Substitutions in an antibody Fv against MIC13

The target was MICOS complex subunit MIC13, from Gnathostomata: MNSSFPPLQNVEVSVWVTVLAVIWLHTTCVDQREEWELLEKKAVSWIRAKAGSSLGEIVRAGNELLKSSVDPKVFGL

The starting Fv, numbered sequentially along each chain, was: VH: QVQLKESGPGLVAPSQSLSITCTVSGFSLTDHNMNWVRQPPGKGLEWLGMIGKNGNTYYNSALKSRLSISKDNSKSQVFLKMNSLHTDDTARYYCARSTIFSLDYWGQGTTLTVSS VL: DIQMTQSPASLSASVGETVTITCRASGNIEKFLAWYQQKQGKSPQLLVYYAKLLKDGVPSRFSGSGSGTQYSLKINSLQPEDFGSYYCQHVYSLPYTFGGGTKLEIK

Structure prediction before any mutation:
Amino acid sequence: MNSSFPPLQNVEVSVWVTVLAVIWLHTTCVDQREEWELLEKKAVSWIRAKAGSSLGEIVRAGNELLKSSVDPKVFGL
Amino acid sequence: QVQLKESGPGLVAPSQSLSITCTVSGFSLTDHNMNWVRQPPGKGLEWLGMIGKNGNTYYNSALKSRLSISKDNSKSQVFLKMNSLHTDDTARYYCARSTIFSLDYWGQGTTLTVSS
Amino acid sequence: DIQMTQSPASLSASVGETVTITCRASGNIEKFLAWYQQKQGKSPQLLVYYAKLLKDGVPSRFSGSGSGTQYSLKINSLQPEDFGSYYCQHVYSLPYTFGGGTKLEIK
């Protein structure tokens, strides 16, 4: 994962990293889904609460960075 | 509908102080960082500073000694103060909302002329 | 501080042409680069964020690209409403500096 994040508020960086982690789980760790499913649910609930209306842009940027196409519905969008 | 609108004094004498207010609607100042940007006549954009959703402030280092940014979340207002005005401070002043990727919404701007 | 060098400073082109505007950052900005359009007498408006992603409502004839320190905005099939000034800005680290701008004039 790229470590070069904007020098924004700590919450904004945490939201960005969490979105990237969820995308990564859905593209790379499908075989271990049962092991991370509960954690992913908690993460999605948290990022929805923190990102608000910005979540769509963050998911689009995360898919672009990771060259993936995880369905926005994973994030409740 | 996201809207931002700047209001300020228009004309100010050198050495005096500027106060500009940005009034926002359609979003909460507790959810978004807010920026000030200026543009001298016929010239480019200059970033002045930012106030974060949590109230932390950051300034253009060249102007830091003269700038102060504050906000009132309950009134949906952001304030820019600038002391010791020079004629070079003549510009259109914008407030703009930011995301982690951009300044996604801008006000119409308000013109400040510094002239004796 | 990261400085943005934008070129060209001005550009004349005919309707229907394709033009490219470039920005170079003095350090790696990791695609945290936005492009703005400013029409005469108006405020800037966001066109592109994260180097490549179009803001909703922006025509697909606009495209952004780049990574690291080198970024470009391309306008295909130039239309009369595209003339004005264009600015890049990084949002990688504070301060969020702008490029010097490109004035695009229709020939």
């Amino acid at each position: 994962m790229n470590s070069s994040f904007p020098p924004l508020q700590n919450v904004e960086v945490s939201v960005w990293v969490t979105v990237l982690a969820v995308i990564w789980l859905h593209t790379t760790c499908v075989d271990q889904r049962e092991e991370w499913e509960l954690l992913e649910k908690k993460a999605v609930s948290w990022i929805r609460a923190k990102a608000g209306s910005s979540l769509g842009e963050i998911v689009r940027a995360g898919n672009e960075l990771l060259k993936s196409s995880v369905d926005p519905k994973v994030f409740g969008l | 509908q996201v809207q931002l609108k700047e209001s300020g004094p228009g004309l100010v004498a050198p050495s005096q102080s500027l106060s500009i207010t940005c009034t926002v609607s359609g979003f909460s100042l507790t959810d978004h960082n807010m920026n000030w940007v200026r543009q001298p006549p016929g010239k480019g954009l200059e970033w002045l500073g930012m106030i974060g959703k949590n109230g932390n402030t950051y300034y253009n280092s060249a102007l830091k000694s003269r700038l102060s940014i504050s906000k009132d979340n309950s009134k949906s207002q952001v304030f820019l103060k600038m002391n010791s005005l020079h004629t070079d401070d003549t510009a259109r002043y914008y407030c703009a909302r930011s995301t982690i990727f951009s300044l996604d919404y801008w006000g119409q701007g308000t013109t400040l002329t510094v002239s004796s | 501080d990261i400085q943005m060098t934008q070129s060209p400073a001005s550009l004349s082109a005919s309707v229907g042409e394709t033009v490219t505007i470039t920005c170079r950052a003095s350090g790696n900005i990791e695609k945290f680069l936005a492009w703005y359009q400013q029409k005469q007498g108006k405020s800037p408006q966001l066109l592109v964020y994260y180097a490549k992603l179009l803001k909703d409502g922006v025509p697909s004839r606009f495209s952004g690209s780049g990574s690291g320190t080198q970024y470009s905005l391309k306008i295909n099939s130039l239309q009369p409403e595209d003339f004005g000034s264009y600015y890049c800005q990084h949002v990688y680290s504070l301060p969020y500096t702008f490029g010097g701008g490109t004035k695009l004039e229709i020939k």

All structures and binding effects here were predicted by computation, and none was measured.

1. For the light-chain Glu30→Ile + Ser93→Ile design, predicted binding deteriorated sharply against the starting Fv, which served as the template. Glu30 in CDR-L1 had only grazed target Asn2, and Ser93 in CDR-L3 had made no stable contact. The design could not be placed reliably on the target, a result those sparse contacts did not explain.

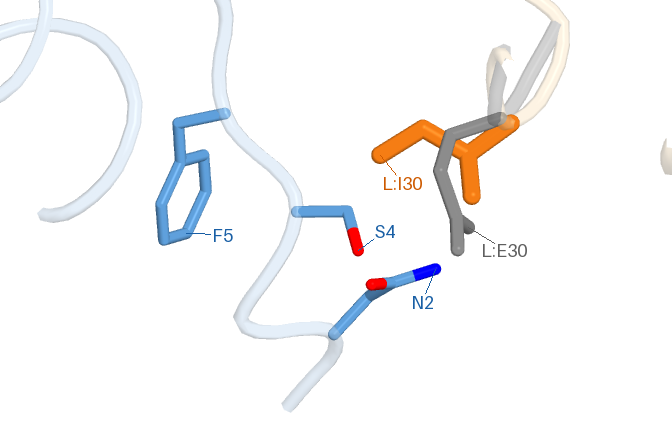
Light-chain Glu30→Ile is overlaid on the template's pose, with the old side chain gray, the new one orange, and target Asn2, Ser4 and Phe5 blue. In every panel, a dashed line is a polar contact in that particular model; only those that persist from model to model count as bonds in the text.

2. The heavy-chain Ser98→Ala design's predicted affinity stayed about level with the template, which was kept. Neither side chain at this CDR-H3 position engaged the target steadily, although the pose shifted and heavy-chain Lys53 stopped packing against target Glu12.

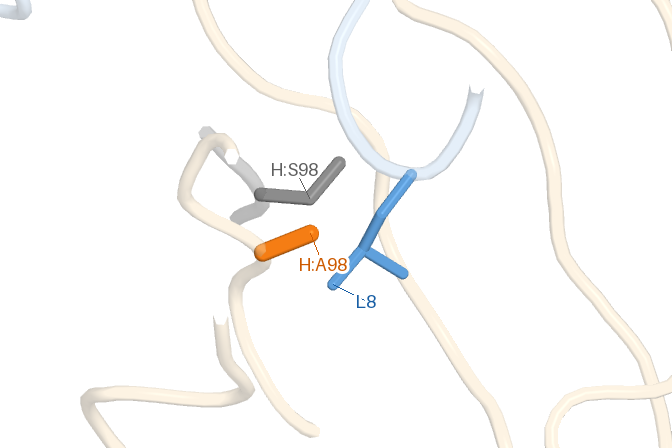
Heavy-chain Ser98→Ala is shown with target Leu8.

3. Computed against the template, light-chain Tyr92→Asp was flat for binding and was not retained. This CDR-L3 position lost its faint contact with target Ser4 and Pro6. In a shifted pose, heavy-chain Lys53 traded its salt bridge and packing with target Glu12 for packing against target Leu8, while heavy-chain Tyr58 met target Pro6. The gains and losses may have cancelled.

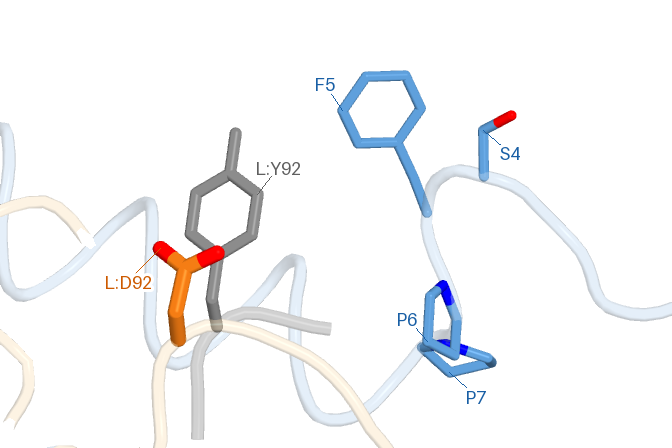
Light-chain Tyr92→Asp is shown with target Ser4, Phe5, Pro6 and Pro7.

4. Bearing heavy-chain Asn56→Gln, the Fv was predicted to bind with essentially unchanged strength, so the template stood. The longer amide, like the shorter one, found no steady target partner from this CDR-H2 position.

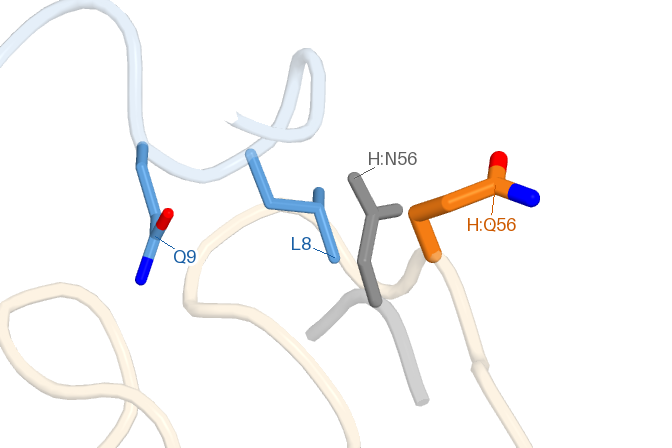
Heavy-chain Asn56→Gln is shown with target Leu8 and Gln9.

5. When heavy-chain Tyr58→Trp was introduced, modelled binding was left much the same, and the template was kept. The CDR-H2 tyrosine had made no lasting contact, and the larger ring merely brushed target Gln9, probably burying too little surface to matter.

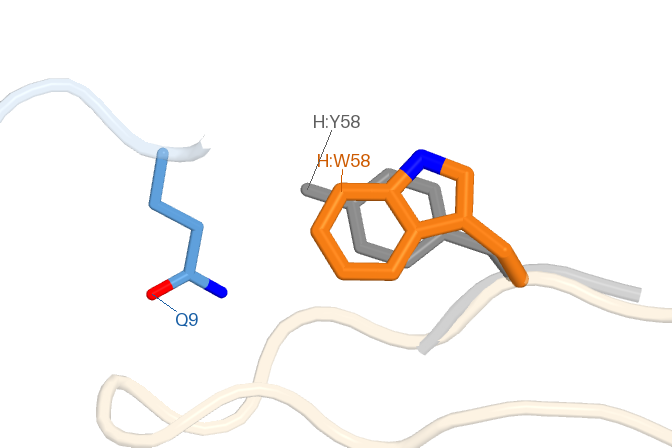
Heavy-chain Tyr58→Trp is shown with target Gln9.

6. For heavy-chain Thr99→Lys + light-chain Tyr49→Ser, predicted binding persisted about unchanged, and neither substitution was retained. In CDR-H3, Lys99 packed against target Ser54, which threonine had only grazed. Framework Tyr49 had rested on target Glu57 and hydrogen-bonded to target Arg60, whereas serine hydrogen-bonded to Glu57. Heavy-chain Asp104 no longer lay near the like charge of Glu57, perhaps offsetting a hydrogen bond and packing lost at target Glu12.

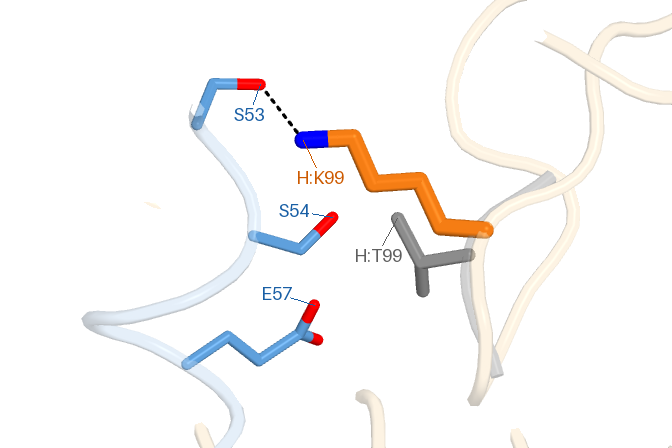
Heavy-chain Thr99→Lys is shown with target Ser53, Ser54 and Glu57.

7. The heavy-chain Thr99→Ala design's predicted affinity rose above the template's. Alanine only skimmed target Leu8, Gln9 and Glu57, but the pose shifted. Heavy-chain Asn33 and Lys53 let go of target Glu12. Instead, Asn33 hydrogen-bonded to the backbone of target Leu8, while heavy-chain His32 and the Asp31 backbone bonded to target Gln9. Removing the branched threonine may have let CDR-H1 settle against this target loop. This design became the template.

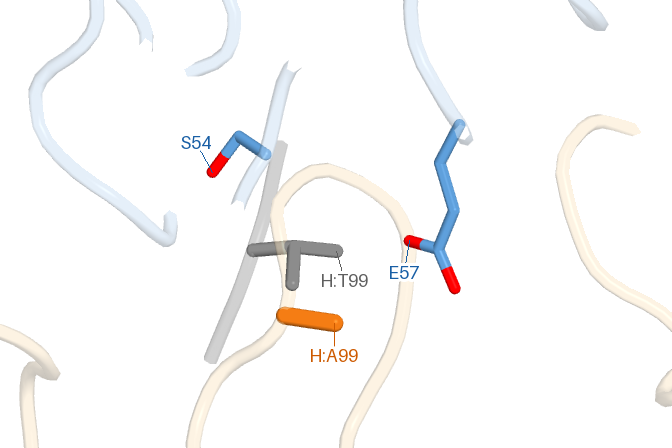
Heavy-chain Thr99→Ala is shown with target Ser54 and Glu57.

8. Computed against the new template, light-chain Val91→Leu was strongly negative for binding and was dropped. Valine in CDR-L3 had packed against target Leu8, but leucine held no steady contact. The pose moved and the newly gained CDR-H1 hydrogen bonds disappeared, suggesting that the longer side chain fitted poorly beside the loop.

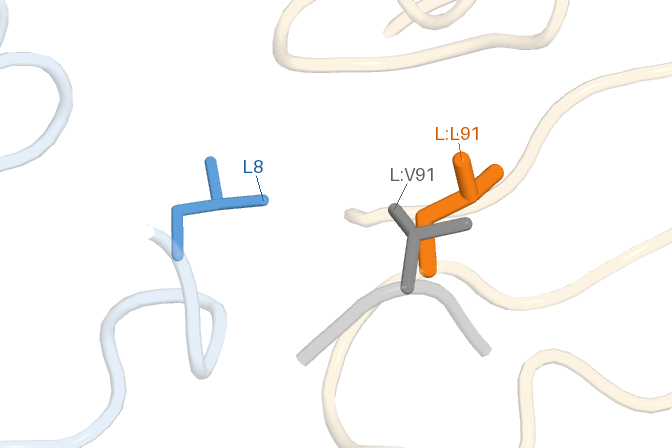
Light-chain Val91→Leu is shown with target Leu8.

9. Bearing heavy-chain Ser98→Ile + light-chain Lys52→Arg, the Fv was predicted to bind far less strongly, and the template stood. In that template, Ser98 packed against target Leu8 and hydrogen-bonded to its backbone, while Lys52 in CDR-L2 formed a salt bridge with target Glu64. No dependable pose emerged. Isoleucine's bulk and lack of a hydroxyl offered a plausible cause, but arginine's effect could not be separated.

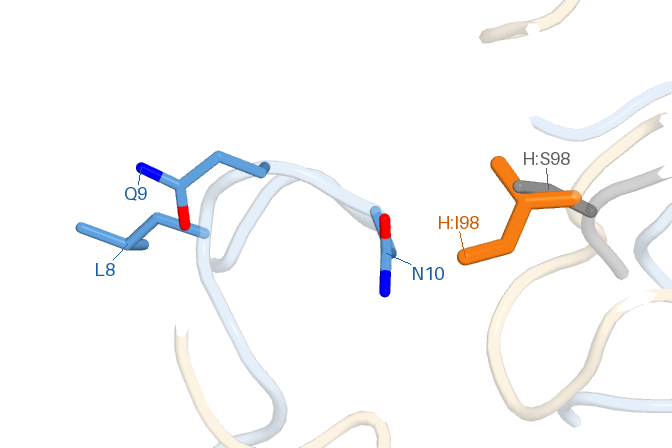
Heavy-chain Ser98→Ile is shown with target Leu8, Gln9 and Asn10.

10. When light-chain Val91→Tyr was introduced, modelled binding was greatly weakened, so valine stayed. Tyrosine still packed against target Leu8. Heavy-chain Lys53 moved its hydrogen bond from the backbone of target Gln9 to that of Asn10, and the heavy-chain Ile100 backbone gained one to target Glu57. These contacts did not explain the loss, though the leucine and tyrosine results together suggested limited room.

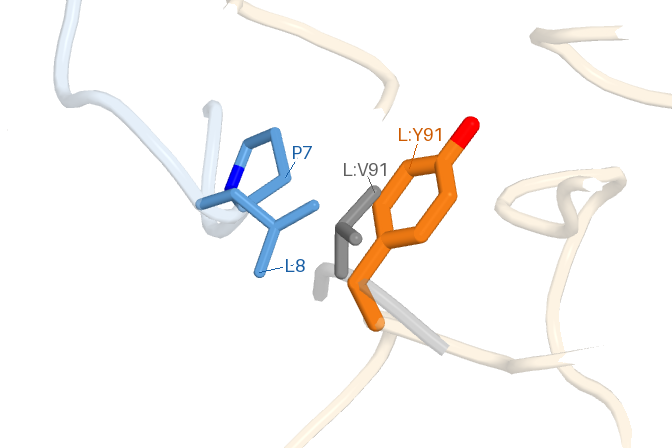
Light-chain Val91→Tyr is shown with target Pro7 and Leu8.

11. For heavy-chain Asp31→Ser + light-chain Tyr49→Asp, predicted binding deteriorated severely, with no reliable pose, and the pair was discarded. Asp31 had bonded to target Gln9 through its backbone, which serine could in principle also do. Asp49 put a negative charge where a ring had rested on target Glu57, so repulsion was a possible cause, though it was not tested alone.

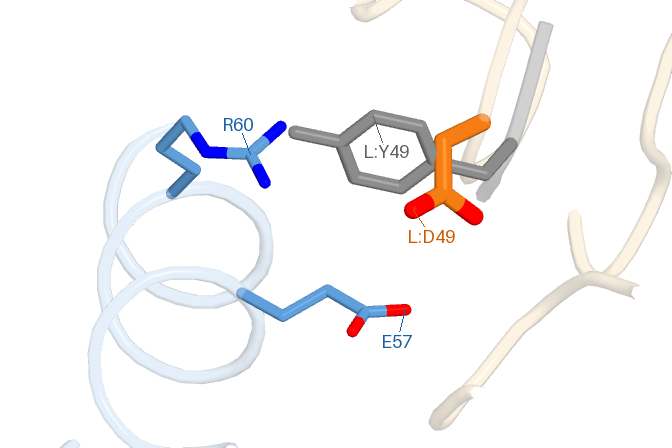
Light-chain Tyr49→Asp is shown with target Glu57 and Arg60.

12. The predicted affinity of heavy-chain Leu103→Ala + light-chain Tyr49→Leu sank far below the template, which was kept. The complex could not be modelled with confidence. Shortening Leu103 in CDR-H3 may have removed its packing against target Leu8, while Leu49 lacked the hydroxyl to hydrogen-bond to target Arg60. Either could have contributed.

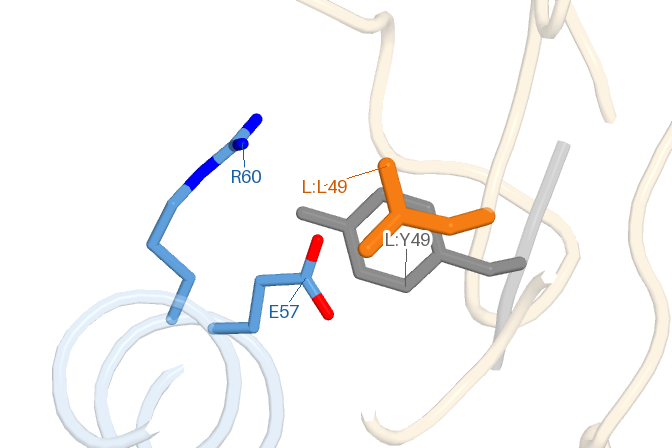
Light-chain Tyr49→Leu is shown with target Glu57 and Arg60.

13. Computed against the template, heavy-chain Ser98→Ile + light-chain Tyr50→Val was strongly negative for binding and was set aside. Ile98 lost serine's hold on target Leu8 and only grazed target Asn10. In CDR-L2, Val50 met target Leu65 instead of Ala61 and Glu64. The pose shifted and the template's CDR-H1 hydrogen bonds gave way, apparently without enough compensation from new contacts.

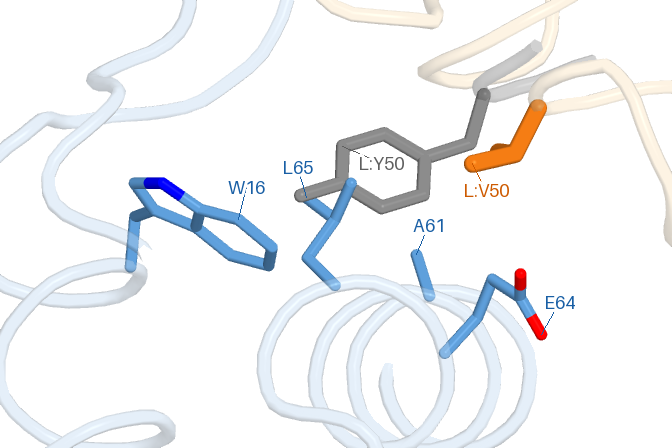
Light-chain Tyr50→Val is shown with target Trp16, Ala61, Glu64 and Leu65.

14. Bearing heavy-chain Asn54→Asp + light-chain Tyr50→Trp, the Fv was predicted to bind more strongly. Trp50 kept the packing against target Ala61 and Glu64, reached target Trp16 and Leu65, and hydrogen-bonded to Glu64, whose salt bridge passed from light-chain Lys52 to Lys31. Asp54 in CDR-H2 just brushed target Asn10, where asparagine had lacked a steady partner. The broader ring plausibly suited this helical surface, but neither substitution was isolated. Both entered the template.

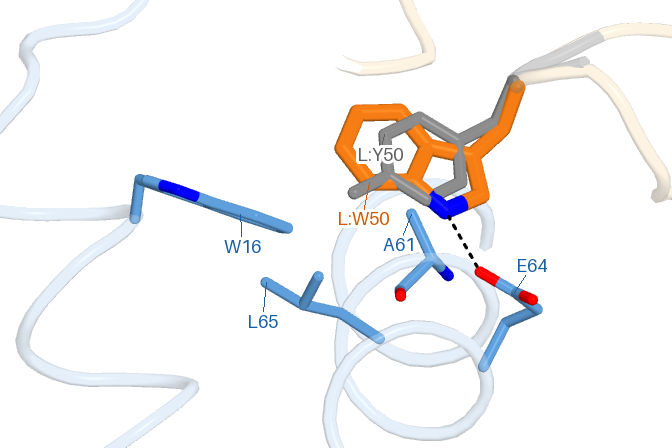
Light-chain Tyr50→Trp is shown with target Trp16, Ala61, Glu64 and Leu65.

15. When heavy-chain Tyr58→Phe + Ile100→Lys was introduced, modelled binding was drastically weakened, and the template stood. No trustworthy pose was found. Tyr58 had made no stable contact, whereas Ile100 in CDR-H3 had nestled among target Val11, Ser54, Glu57 and Ile58. Burying a charge in that partly hydrophobic site seemed the likelier problem.

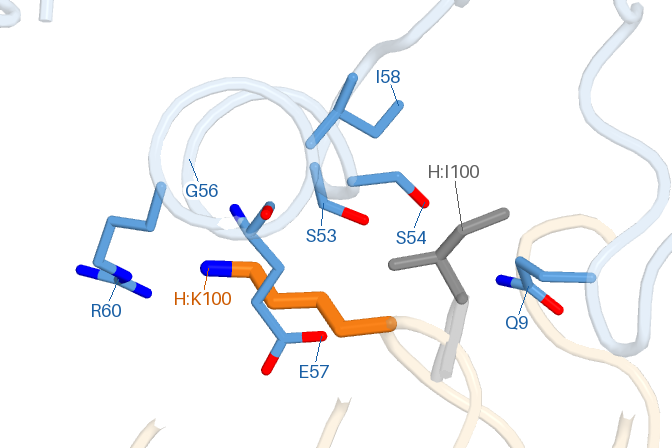
Heavy-chain Ile100→Lys is overlaid on the template's pose with target Gln9, Ser53, Ser54, Gly56, Glu57, Ile58 and Arg60.

16. For light-chain Trp50→Tyr + Tyr96→Met, predicted binding improved. The restored Tyr50 still packed against target Trp16, Ala61 and Glu64 but lost target Leu65 and the Glu64 hydrogen bond, and the salt bridge returned to light-chain Lys52. In CDR-L3, Met96 contacted target Pro7 as well as Leu8, while heavy-chain Phe101 and light-chain Val91 gained target Pro6. Flexible methionine may have fitted the loop more closely than a rigid ring, although the gain belonged to the pair. This design became the template.

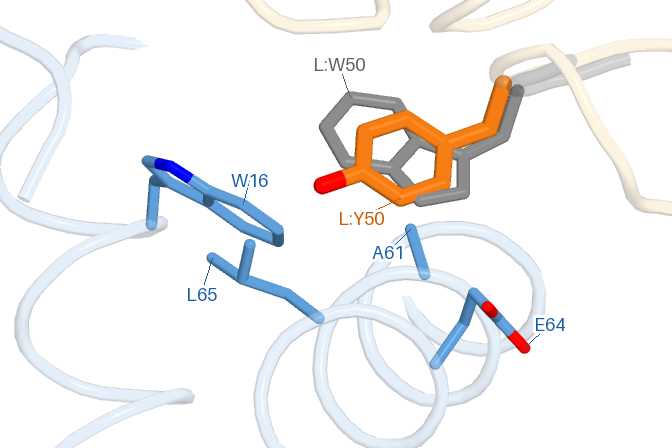
Light-chain Trp50→Tyr is shown with target Trp16, Ala61, Glu64 and Leu65.

17. The predicted affinity of heavy-chain Ala99→Ile + light-chain Leu53→Glu fell far below the template, and the pair was rejected. The design had no reliable pose. Leu53 in CDR-L2 had lain against target Arg60, Ala61 and Glu64, so glutamate may have sacrificed packing and been repelled by Glu64. Isoleucine also restored branching where alanine had helped.

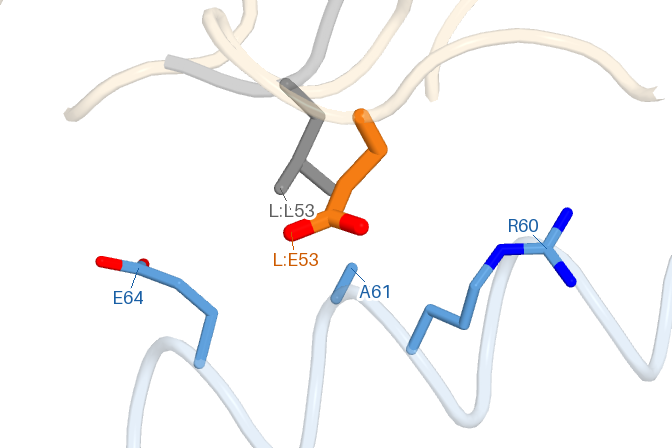
Light-chain Leu53→Glu is shown with target Arg60, Ala61 and Glu64.

Design 16 was the best overall, with a confidently modelled interface and far better predicted binding than the start. It carried heavy-chain Thr99→Ala + Asn54→Asp and light-chain Tyr96→Met: VH: QVQLKESGPGLVAPSQSLSITCTVSGFSLTDHNMNWVRQPPGKGLEWLGMIGKDGNTYYNSALKSRLSISKDNSKSQVFLKMNSLHTDDTARYYCARSAIFSLDYWGQGTTLTVSS VL: DIQMTQSPASLSASVGETVTITCRASGNIEKFLAWYQQKQGKSPQLLVYYAKLLKDGVPSRFSGSGSGTQYSLKINSLQPEDFGSYYCQHVYSLPMTFGGGTKLEIK

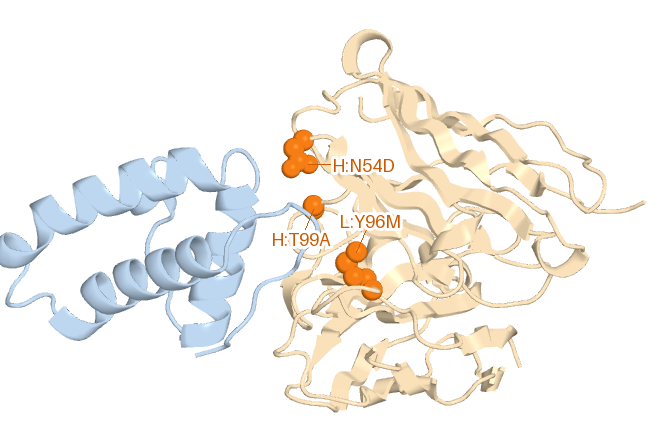
The final complex is shown with the target pale blue, the Fv pale orange, and side chains that differ from the start as orange spheres.

The predictions favored a binder that held both the target's Asn2–Val11 loop and its Ser54–Glu64 helical face. At the loop, they favored hydrogen bonds from heavy-chain Asn33, Lys53, Ser98 and the Asp31 backbone, with a small alanine at heavy-chain 99. Target Leu8 was best served by closely fitting hydrophobic partners, including heavy-chain Met50 and light-chain Val91 and Met96. Hydrophobic heavy-chain Ile100 and Phe101 bridged loop and helix. Along the helix, the favored light chain offered aromatic rings at 49 and 50, leucine at 53, and a lysine paired with target Glu64.

The predictions argued most directly against enlarging light-chain Val91. With less certainty, because the substitutions came in pairs, they also disfavored branched bulk at heavy-chain 98 and 99, lysine at heavy-chain 100, and acidic residues at light-chain 49 and 53, facing the target's glutamates.